Side-chain replacements in a minibinder against a bacterial gamma-glutamylcyclotransferase

The target is a glutathione-specific gamma-glutamylcyclotransferase from Gammaproteobacteria, a member of an enzyme family that breaks down glutathione.

Target sequence: MRNSDTVWVFGYGSLMWRPDFKYLNSGQASINGWSRRFWQGSTDHRGVPGAPGRVVTLVETPDACCGGMAYEIDRKVAVKAFGELDRREIQGYQRQTVQIQMGNRAINDGVVYMAMENNSHYLGDCGLPDIAVQIAQAAGPSGSNWDYVRRLGEALRDLDIVDEHVFEVEVQVARLVRARYSERD

The site lies on two helices near the target's C-terminus, the loop joining them and the tail that follows. It is rich in charged residues, with nonpolar surface in between. The binder is a 69-residue minibinder that faces it with several strands, a helix and its N-terminal loop.

Starting binder: MKRVSSFVTVDPDGNDVVNLFWKYKESYEDAVEKIAASIAKDFPDAKVKTFIAEDEDGQKFFAIQIIFE

Here is the predicted structure of the unmutated complex.
């Protein structure tokens, strides 16, 4: 029942602090051959049409390892939570199969949603300073683009995950927005 | 649960300081040095300091400060 009626999903962005679905198990995980990059535009959560923010996607990078969280989800729950992404490729994200590494085990049929380079919301690499400026200026229904970067950096540190790209963006954006101390969550 | 945070302060010399604070775990003490090294690589003109901070209730936090002179 459990293995045949469940799916493992790898989260590397907002799912690391906001898994908005019921799950059976979760844990720190990684996928090999991928890097996390703020190269995907956001016009619906962290930006608006005409003034997109930037969120993370995965870029194929031989020899790299991307750390994150894996969630074991009842298949019916997964269909409900991710069904629109599966049918419509919303905001350019597509379902991919990956091998998820979780401690001493490998999950061969893991699922990840990544925005491929050919999608209409893909912004690519415009250099770290310009990425940081765009993030510093963007906000959407889910809050400021800075909030996204800050929460991702915190989630990575809480899990002992080193991600050079994310921390570099976080430090640059924090300076641009004059980030204030917050005790809320 | 207290929020750990990323925030900017200004030191007595007028330098911007980016502060990265997160929950202390004894098993993660090597993580601070790895994260600090990664940041120092990307910001070679900044001074990077690490320490363990303690709040008024005695709760410990890892801290990295990136000082832009």
């Amino acid at each position: 029942m459990r293995n045949s009626d469940t799916v493992w999903v790898f989260g590397y962005g907002s799912l690391m602090w906001r898994p908005d679905f019921k799950y059976l198990n979760s844990g720190q995980a990684s996928i090999n051959g991928w890097s996390r990059r703020f190269w995907q535009g956001s016009t619906d959560h962290r930006g608006v049409p005409g003034a997109p923010g930037r969120v993370v996607t995965l870029v194929e990078t031989p020899d790299a390892c991307c750390g994150g969280m894996a969630y074991e989800i009842d298949r019916k729950v997964a269909v409900k939570a991710f069904g629109e992404l599966d049918r419509r490729e919303i905001q350019g994200y597509q379902r991919q199969t990956v091998q998820i590494q979780m401690g001493n085990r490998a999950i061969n049929d893991g699922v990840v949603y990544m925005a491929m380079e050919n999608n209409s919301h893909y912004l690519g690499d415009c250099g770290l300073p310009d990425i940081a400026v765009q993030i510093a200026q963007a906000a959407g229904p889910s809050g400021s683009n800075w909030d996204y970067v800050r929460r991702l950096g915190e989630a990575l540190r809480d899990l002992d995950i080193v991600d050079e790209h994310v921390f570099e963006v976080e430090v640059q954006v924090a300076r641009l927005v004059r980030a204030r101390y917050s005790e809320r969550d | 649960m207290k929020r750990v945070s990323s925030f900017v302060t200004v030191d007595p010399d007028g330098n911007d300081v980016v502060n990265l604070f997160w929950k202390y775990k004894e098993s993660y003490e090597d993580a601070v040095e790895k994260i600090a090294a990664s940041i120092a690589k990307d910001f070679p003109d900044a001074k990077v300091k690490t320490f363990i901070a303690e709040d008024e209730d005695g709760q410990k936090f890892f801290a990295i400060q990136i000082i832009f002179e």

All structures here are computed, and every change in binding is a prediction rather than a measurement. Each design is made from, and compared with, the best design so far, called the parent. Replacements are always in the binder.

Design 1. V4N likely gives a better binder than the parent, here the starting sequence. In the binder's N-terminal loop, V4 only grazes target E154. N4 lies against target R150 and hydrogen-bonds to E183 and the backbone of R180, while its own backbone pairs with that of Y181. Nearby, binder S5 gains a hydrogen bond to target E154, and binder S6 trades its backbone hydrogen bond to R150 for packing against it. An amide can donate and accept hydrogen bonds, which plausibly suits this polar patch better than valine does. V4N is carried forward.

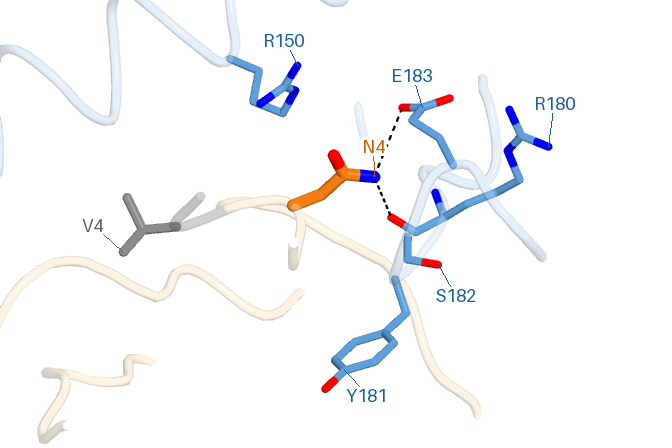
V4N near target R150, R180, Y181 and E183, with the old binder laid onto the new pose; in the close-ups the old side chain is gray, the new one orange and the target's residues blue. Each close-up shows one of several predicted models, with close polar atoms joined by dashes; the discussion ignores those that don't recur across predictions.

Design 2. F7W with W22R may render the binder far less potent at binding the target, and no reliable complex is predicted. In the parent, F7 on the first strand rests on target R180 and Y181, while W22 on the second strand lies against target R157 and hydrogen-bonds to its backbone. Arginine at 22 could be repelled by R157, and tryptophan may be too large at 7, but the two effects cannot be separated.

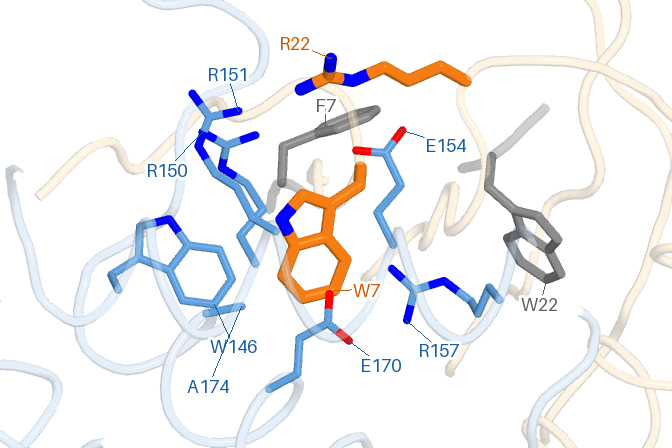
F7W and W22R laid onto the parent's pose, with target residues including W146, R150, R157 and E170.

Design 3. The K23E variant is predicted to bind much less strongly than the parent. Binder K23, on the second strand, makes only slight contact with target D158, and the variant has no dependable pose. So small a contact hardly explains the loss, though reversing the charge beside an aspartate could introduce repulsion.

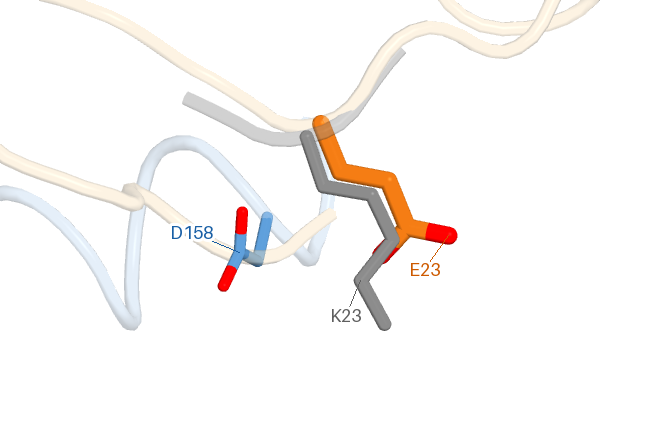
K23E laid onto the parent's pose, beside target D158.

Design 4. As a result of R3K and F68I, much of the predicted affinity is lost. Binder R3, in the N-terminal loop, packs against and hydrogen-bonds to target Y181, and F68 on the fourth strand covers target V171 and R175. Lysine keeps the charge without the flat guanidinium group, and isoleucine stays nonpolar without the ring. Either change might matter, and the model cannot place the variant with confidence.

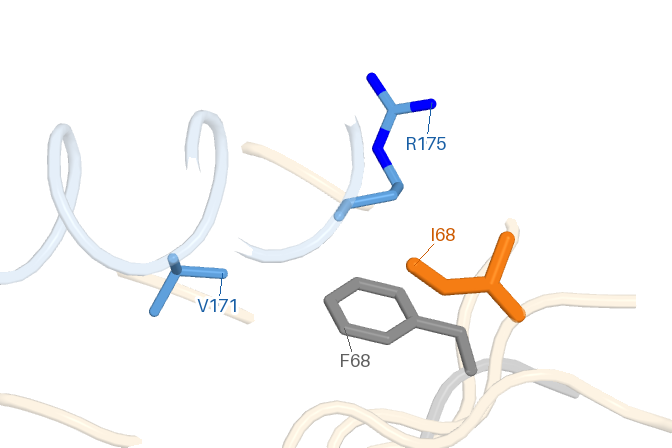
F68I with target V171 and R175.

Design 5. According to the prediction, N4A and F7A make the binder far worse at holding the target. No convincing pose remains. Alanine can supply neither the side-chain hydrogen bonds of N4 nor the ring that F7 sets against target R180 and Y181. Both replacements probably loosen the grip on the target's tail, in unknown shares.

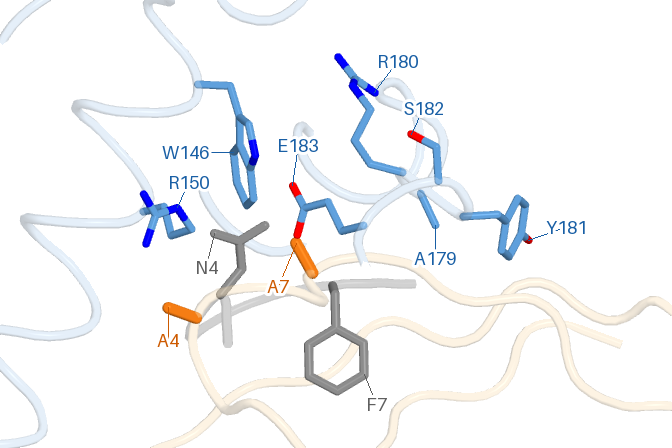
N4A and F7A with target residues including R150, R180, Y181 and E183.

Design 6. K2R with F68I likely gives a much poorer binder than the parent, again without a trustworthy complex. Binder K2, in the N-terminal loop, merely brushes target S182, and arginine preserves its charge. F68I is shared with design 4, which casts suspicion on losing the ring over target V171 and R175, although neither design tests it alone.

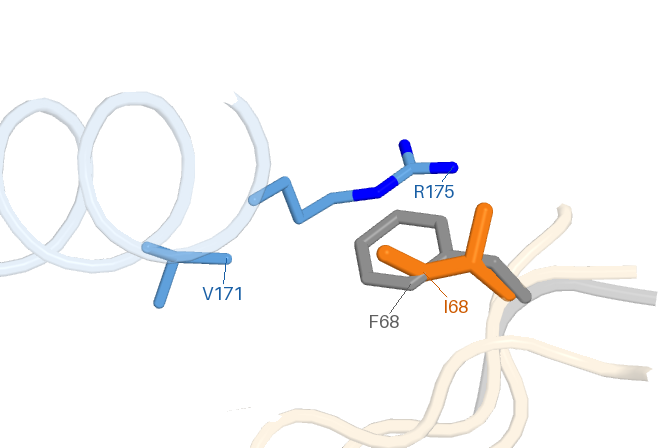
F68I laid onto the parent's pose, with target V171 and R175.

Design 7. W22Y and F68W may leave the binder far less potent against the target. The predicted placement is too uncertain to give new contacts. Both positions stay aromatic, but tyrosine lacks the indole NH that could bond to the backbone of target R157, and tryptophan needs more room over V171 and R175. Aromatic character alone seems insufficient at one or both positions.

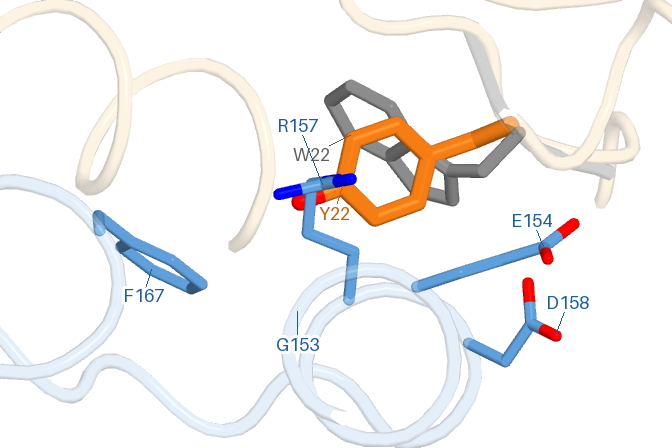
W22Y laid onto the parent's pose, with target G153, E154, R157, D158 and F167.

Design 8. With S5W and S6E, the variant is expected to bind much less strongly than the parent, and no clear pose emerges. Binder S5, in the N-terminal loop, hydrogen-bonds to target E154. S6, on the first strand, sits against target W146 and R150 and hydrogen-bonds to E170. Both small hydroxyl side chains give way to larger ones, and glutamate at 6 would face another carboxylate, so crowding and repulsion are both plausible.

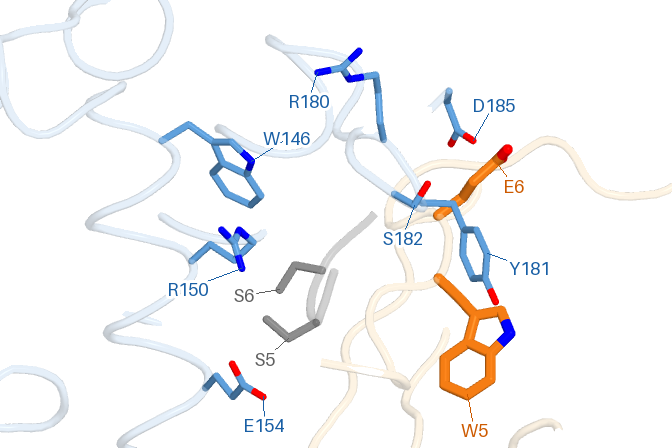
S5W and S6E laid onto the parent's pose, with target residues including W146, R150, E154 and Y181.

Design 9. S5D together with F68L costs a large part of the predicted affinity. Aspartate would put a negative charge where binder S5 bonds to target E154, and leucine removes the ring over target V171 and R175. With no credible model of the complex, neither replacement can be singled out.

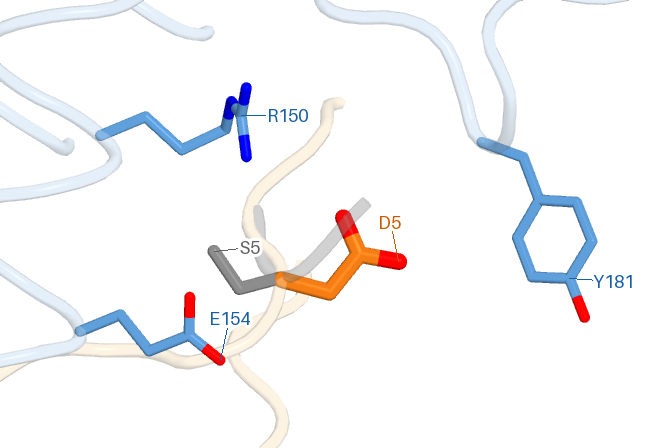
S5D laid onto the parent's pose, with target R150, E154 and Y181.

Design 10. A31R is predicted to make the binder much worse at holding the target, leaving its position unresolved. In the starting complex and the parent, A31 on the binder's helix sits against target D160. Arginine might seem a natural partner for that aspartate, but a spot filled by a methyl group probably has no room for so long a side chain.

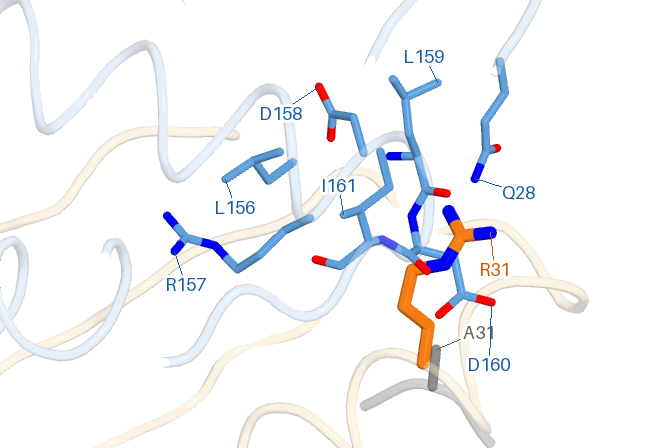
A31R laid onto the parent's pose, with target residues including R157, L159, D160 and I161.

Design 11. N4S with I35L likely makes a much poorer binder than the parent. A complex is still modelled, but S4 has only a backbone pairing with target S182 in place of the network around N4. On the binder's helix, L35 keeps the contact of I35 with target F167 and loses that with R157. Binder S5 also leaves target E154, and S6 leaves W146. New contacts, from binder S6 to E170, L20 to V171 and S38 to E164, apparently do not compensate.

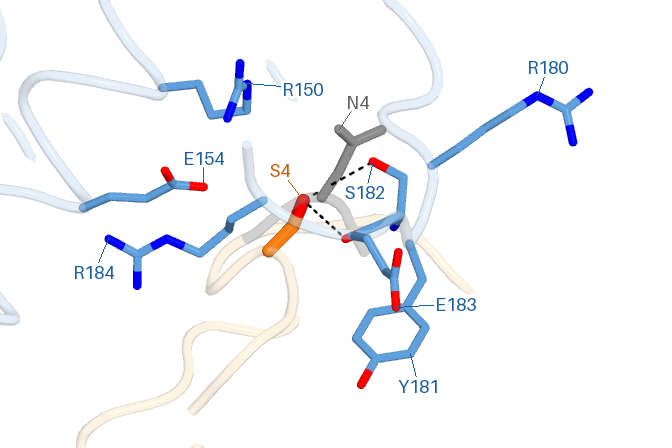
N4S with target residues including R150, R180, Y181, S182 and E183.

Design 12. Y28M and S38R may render the binder more potent at binding the target than the parent. Both are on the binder's helix. M28 stays against target D160 but gives up the tyrosine's contact with L159. Where S38 scarcely reaches target V162 and E164, R38 lies along E164 and forms a salt bridge with E168. The binder's N-terminal loop also rearranges: K2 gains a salt bridge with target E154 and a backbone hydrogen bond to Y181, and N4 exchanges its bonds to R180 and Y181 for one to the backbone of E154. A long cation suits the acidic patch, but the gain cannot be assigned to R38 alone. Both replacements are carried forward.

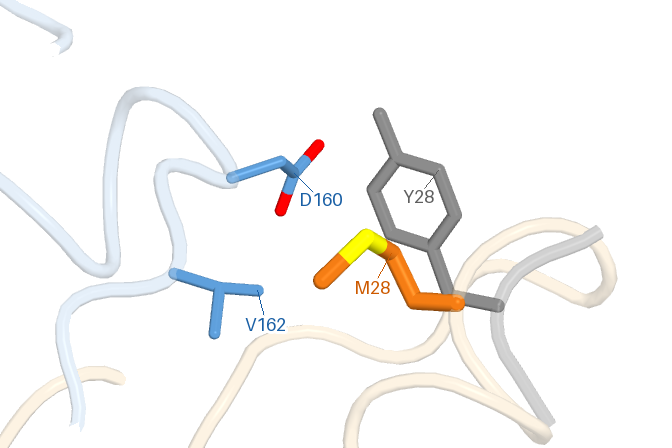
Y28M with target D160 and V162, the old binder laid onto the new pose.

Design 13. The S6I variant is computed to bind far less strongly than the new parent and has no reliable pose. Binder S6 touches and hydrogen-bonds to target E170, whereas isoleucine is bulkier and has no hydroxyl. This single replacement suggests a need for a small polar residue here, consistent with design 8.

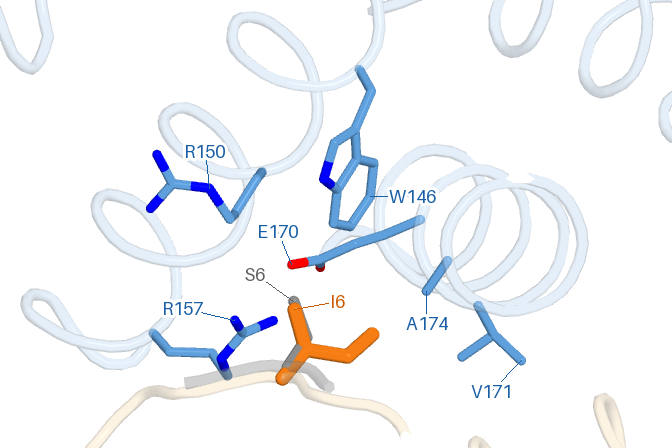
S6I with target residues including W146, R150, E170 and A174.

Design 14. With W22M and A31S, predicted affinity falls steeply, and the binder is not confidently docked. In this parent, binder W22 rests on target R157 and F167, while A31 only skims target V162. Methionine offers less flat surface than an indole, and serine adds polarity beside a valine. Every replacement of W22 so far accompanies a large loss, though always with a second change.

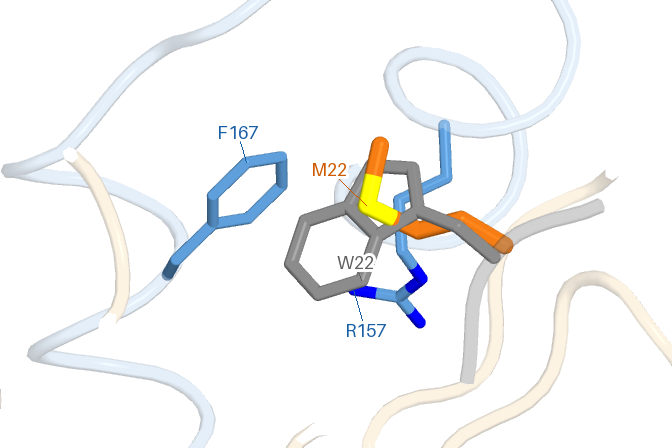
W22M with target R157 and F167.

Design 15. According to the prediction, V8I and R38K leave the binder far worse at holding the target, with no settled pose. Binder V8, on the first strand, lies against target R178 and pairs its backbone with A179. An extra carbon might disturb that pairing, or the shorter lysine might fit target E164 and E168 less well. The contacts do not really explain so large a loss from such conservative changes.

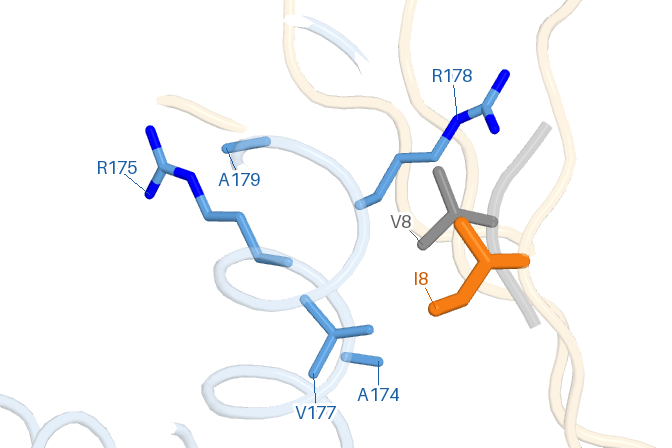
V8I with target A174, R175, V177, R178 and A179.

Design 16. K25R with F68Y likely gives a better binder than the parent. In the loop before the binder's helix, R25 keeps the salt bridge of K25 to target D160 and now also packs against it. Y68 lies on target R175 as F68 does, preserving a six-membered ring that the isoleucine and leucine variants lack and the tryptophan variant enlarges. Binder R38 loses its salt bridge to target E168, so the improvement does not rest on that bond. Closer contact with D160 may help, but neither replacement is tested alone. Both are carried forward.

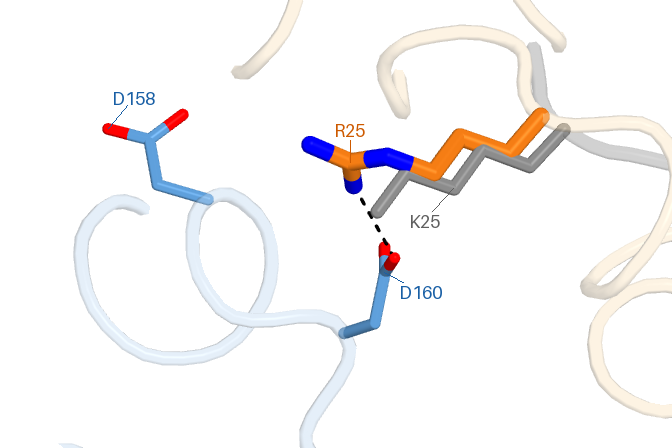
K25R with target D158 and D160.

Design 17. D16Y and K23L may make the binder far less potent against the target, and the modelled complex is unreliable. Each removes a salt bridge from the binder's second strand, D16 to target R178 and K23 to target D158. Neutral side chains would leave these charges without their partners, a reading that also fits the loss with K23E.

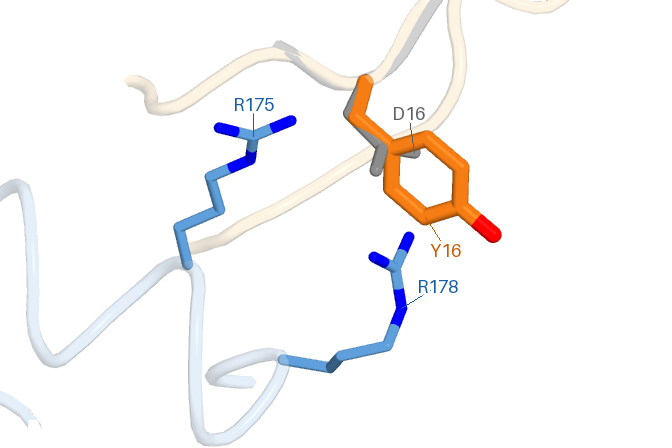
D16Y laid onto the parent's pose, with target R175 and R178.

The best design overall is design 16, which carries V4N, K25R, Y28M, S38R and F68Y. It is predicted to bind far better than the starting binder, and its interface is modelled with confidence.

Final binder: MKRNSSFVTVDPDGNDVVNLFWKYRESMEDAVEKIAARIAKDFPDAKVKTFIAEDEDGQKFFAIQIIYE

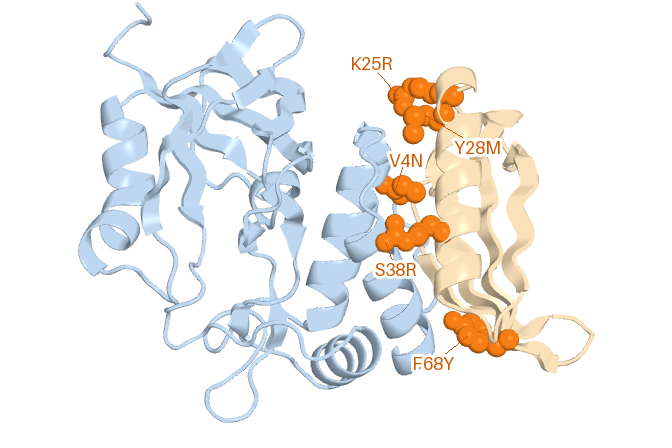
The whole final complex, with the target pale blue, the binder pale orange and the side chains that differ from the start as orange spheres.

Against this target, the predictions favor a polar N-terminal segment, a nonpolar center and complementary charges around it. Single replacements give the clearest guidance: asparagine over valine at binder position 4, serine at 6 for target E170, lysine at 23 for target D158, and a small residue such as alanine at 31. N4 changes partners along the way and ends beside target E154, R157 and D158, so its hydrogen-bonding versatility may matter more than any one bond.

The remaining preferences come from paired replacements and are less certain. The models favor binder F7 on target R180 and Y181, V8 pairing with A179, W22 across R157, D160, V162 and F167, I35 on V162 and F167, and tyrosine or phenylalanine at 68 on R175. Binder V18, F43 and I66 cover target V171 but are untested. Around this center, the favored design has D16 facing target R178, R25 and M28 on D160, and R38 along E164. The predictions argue against acidic residues next to target E154, D158 or E170, against added bulk at binder positions 6 and 31, and against giving up the rings at 7, 22 and 68.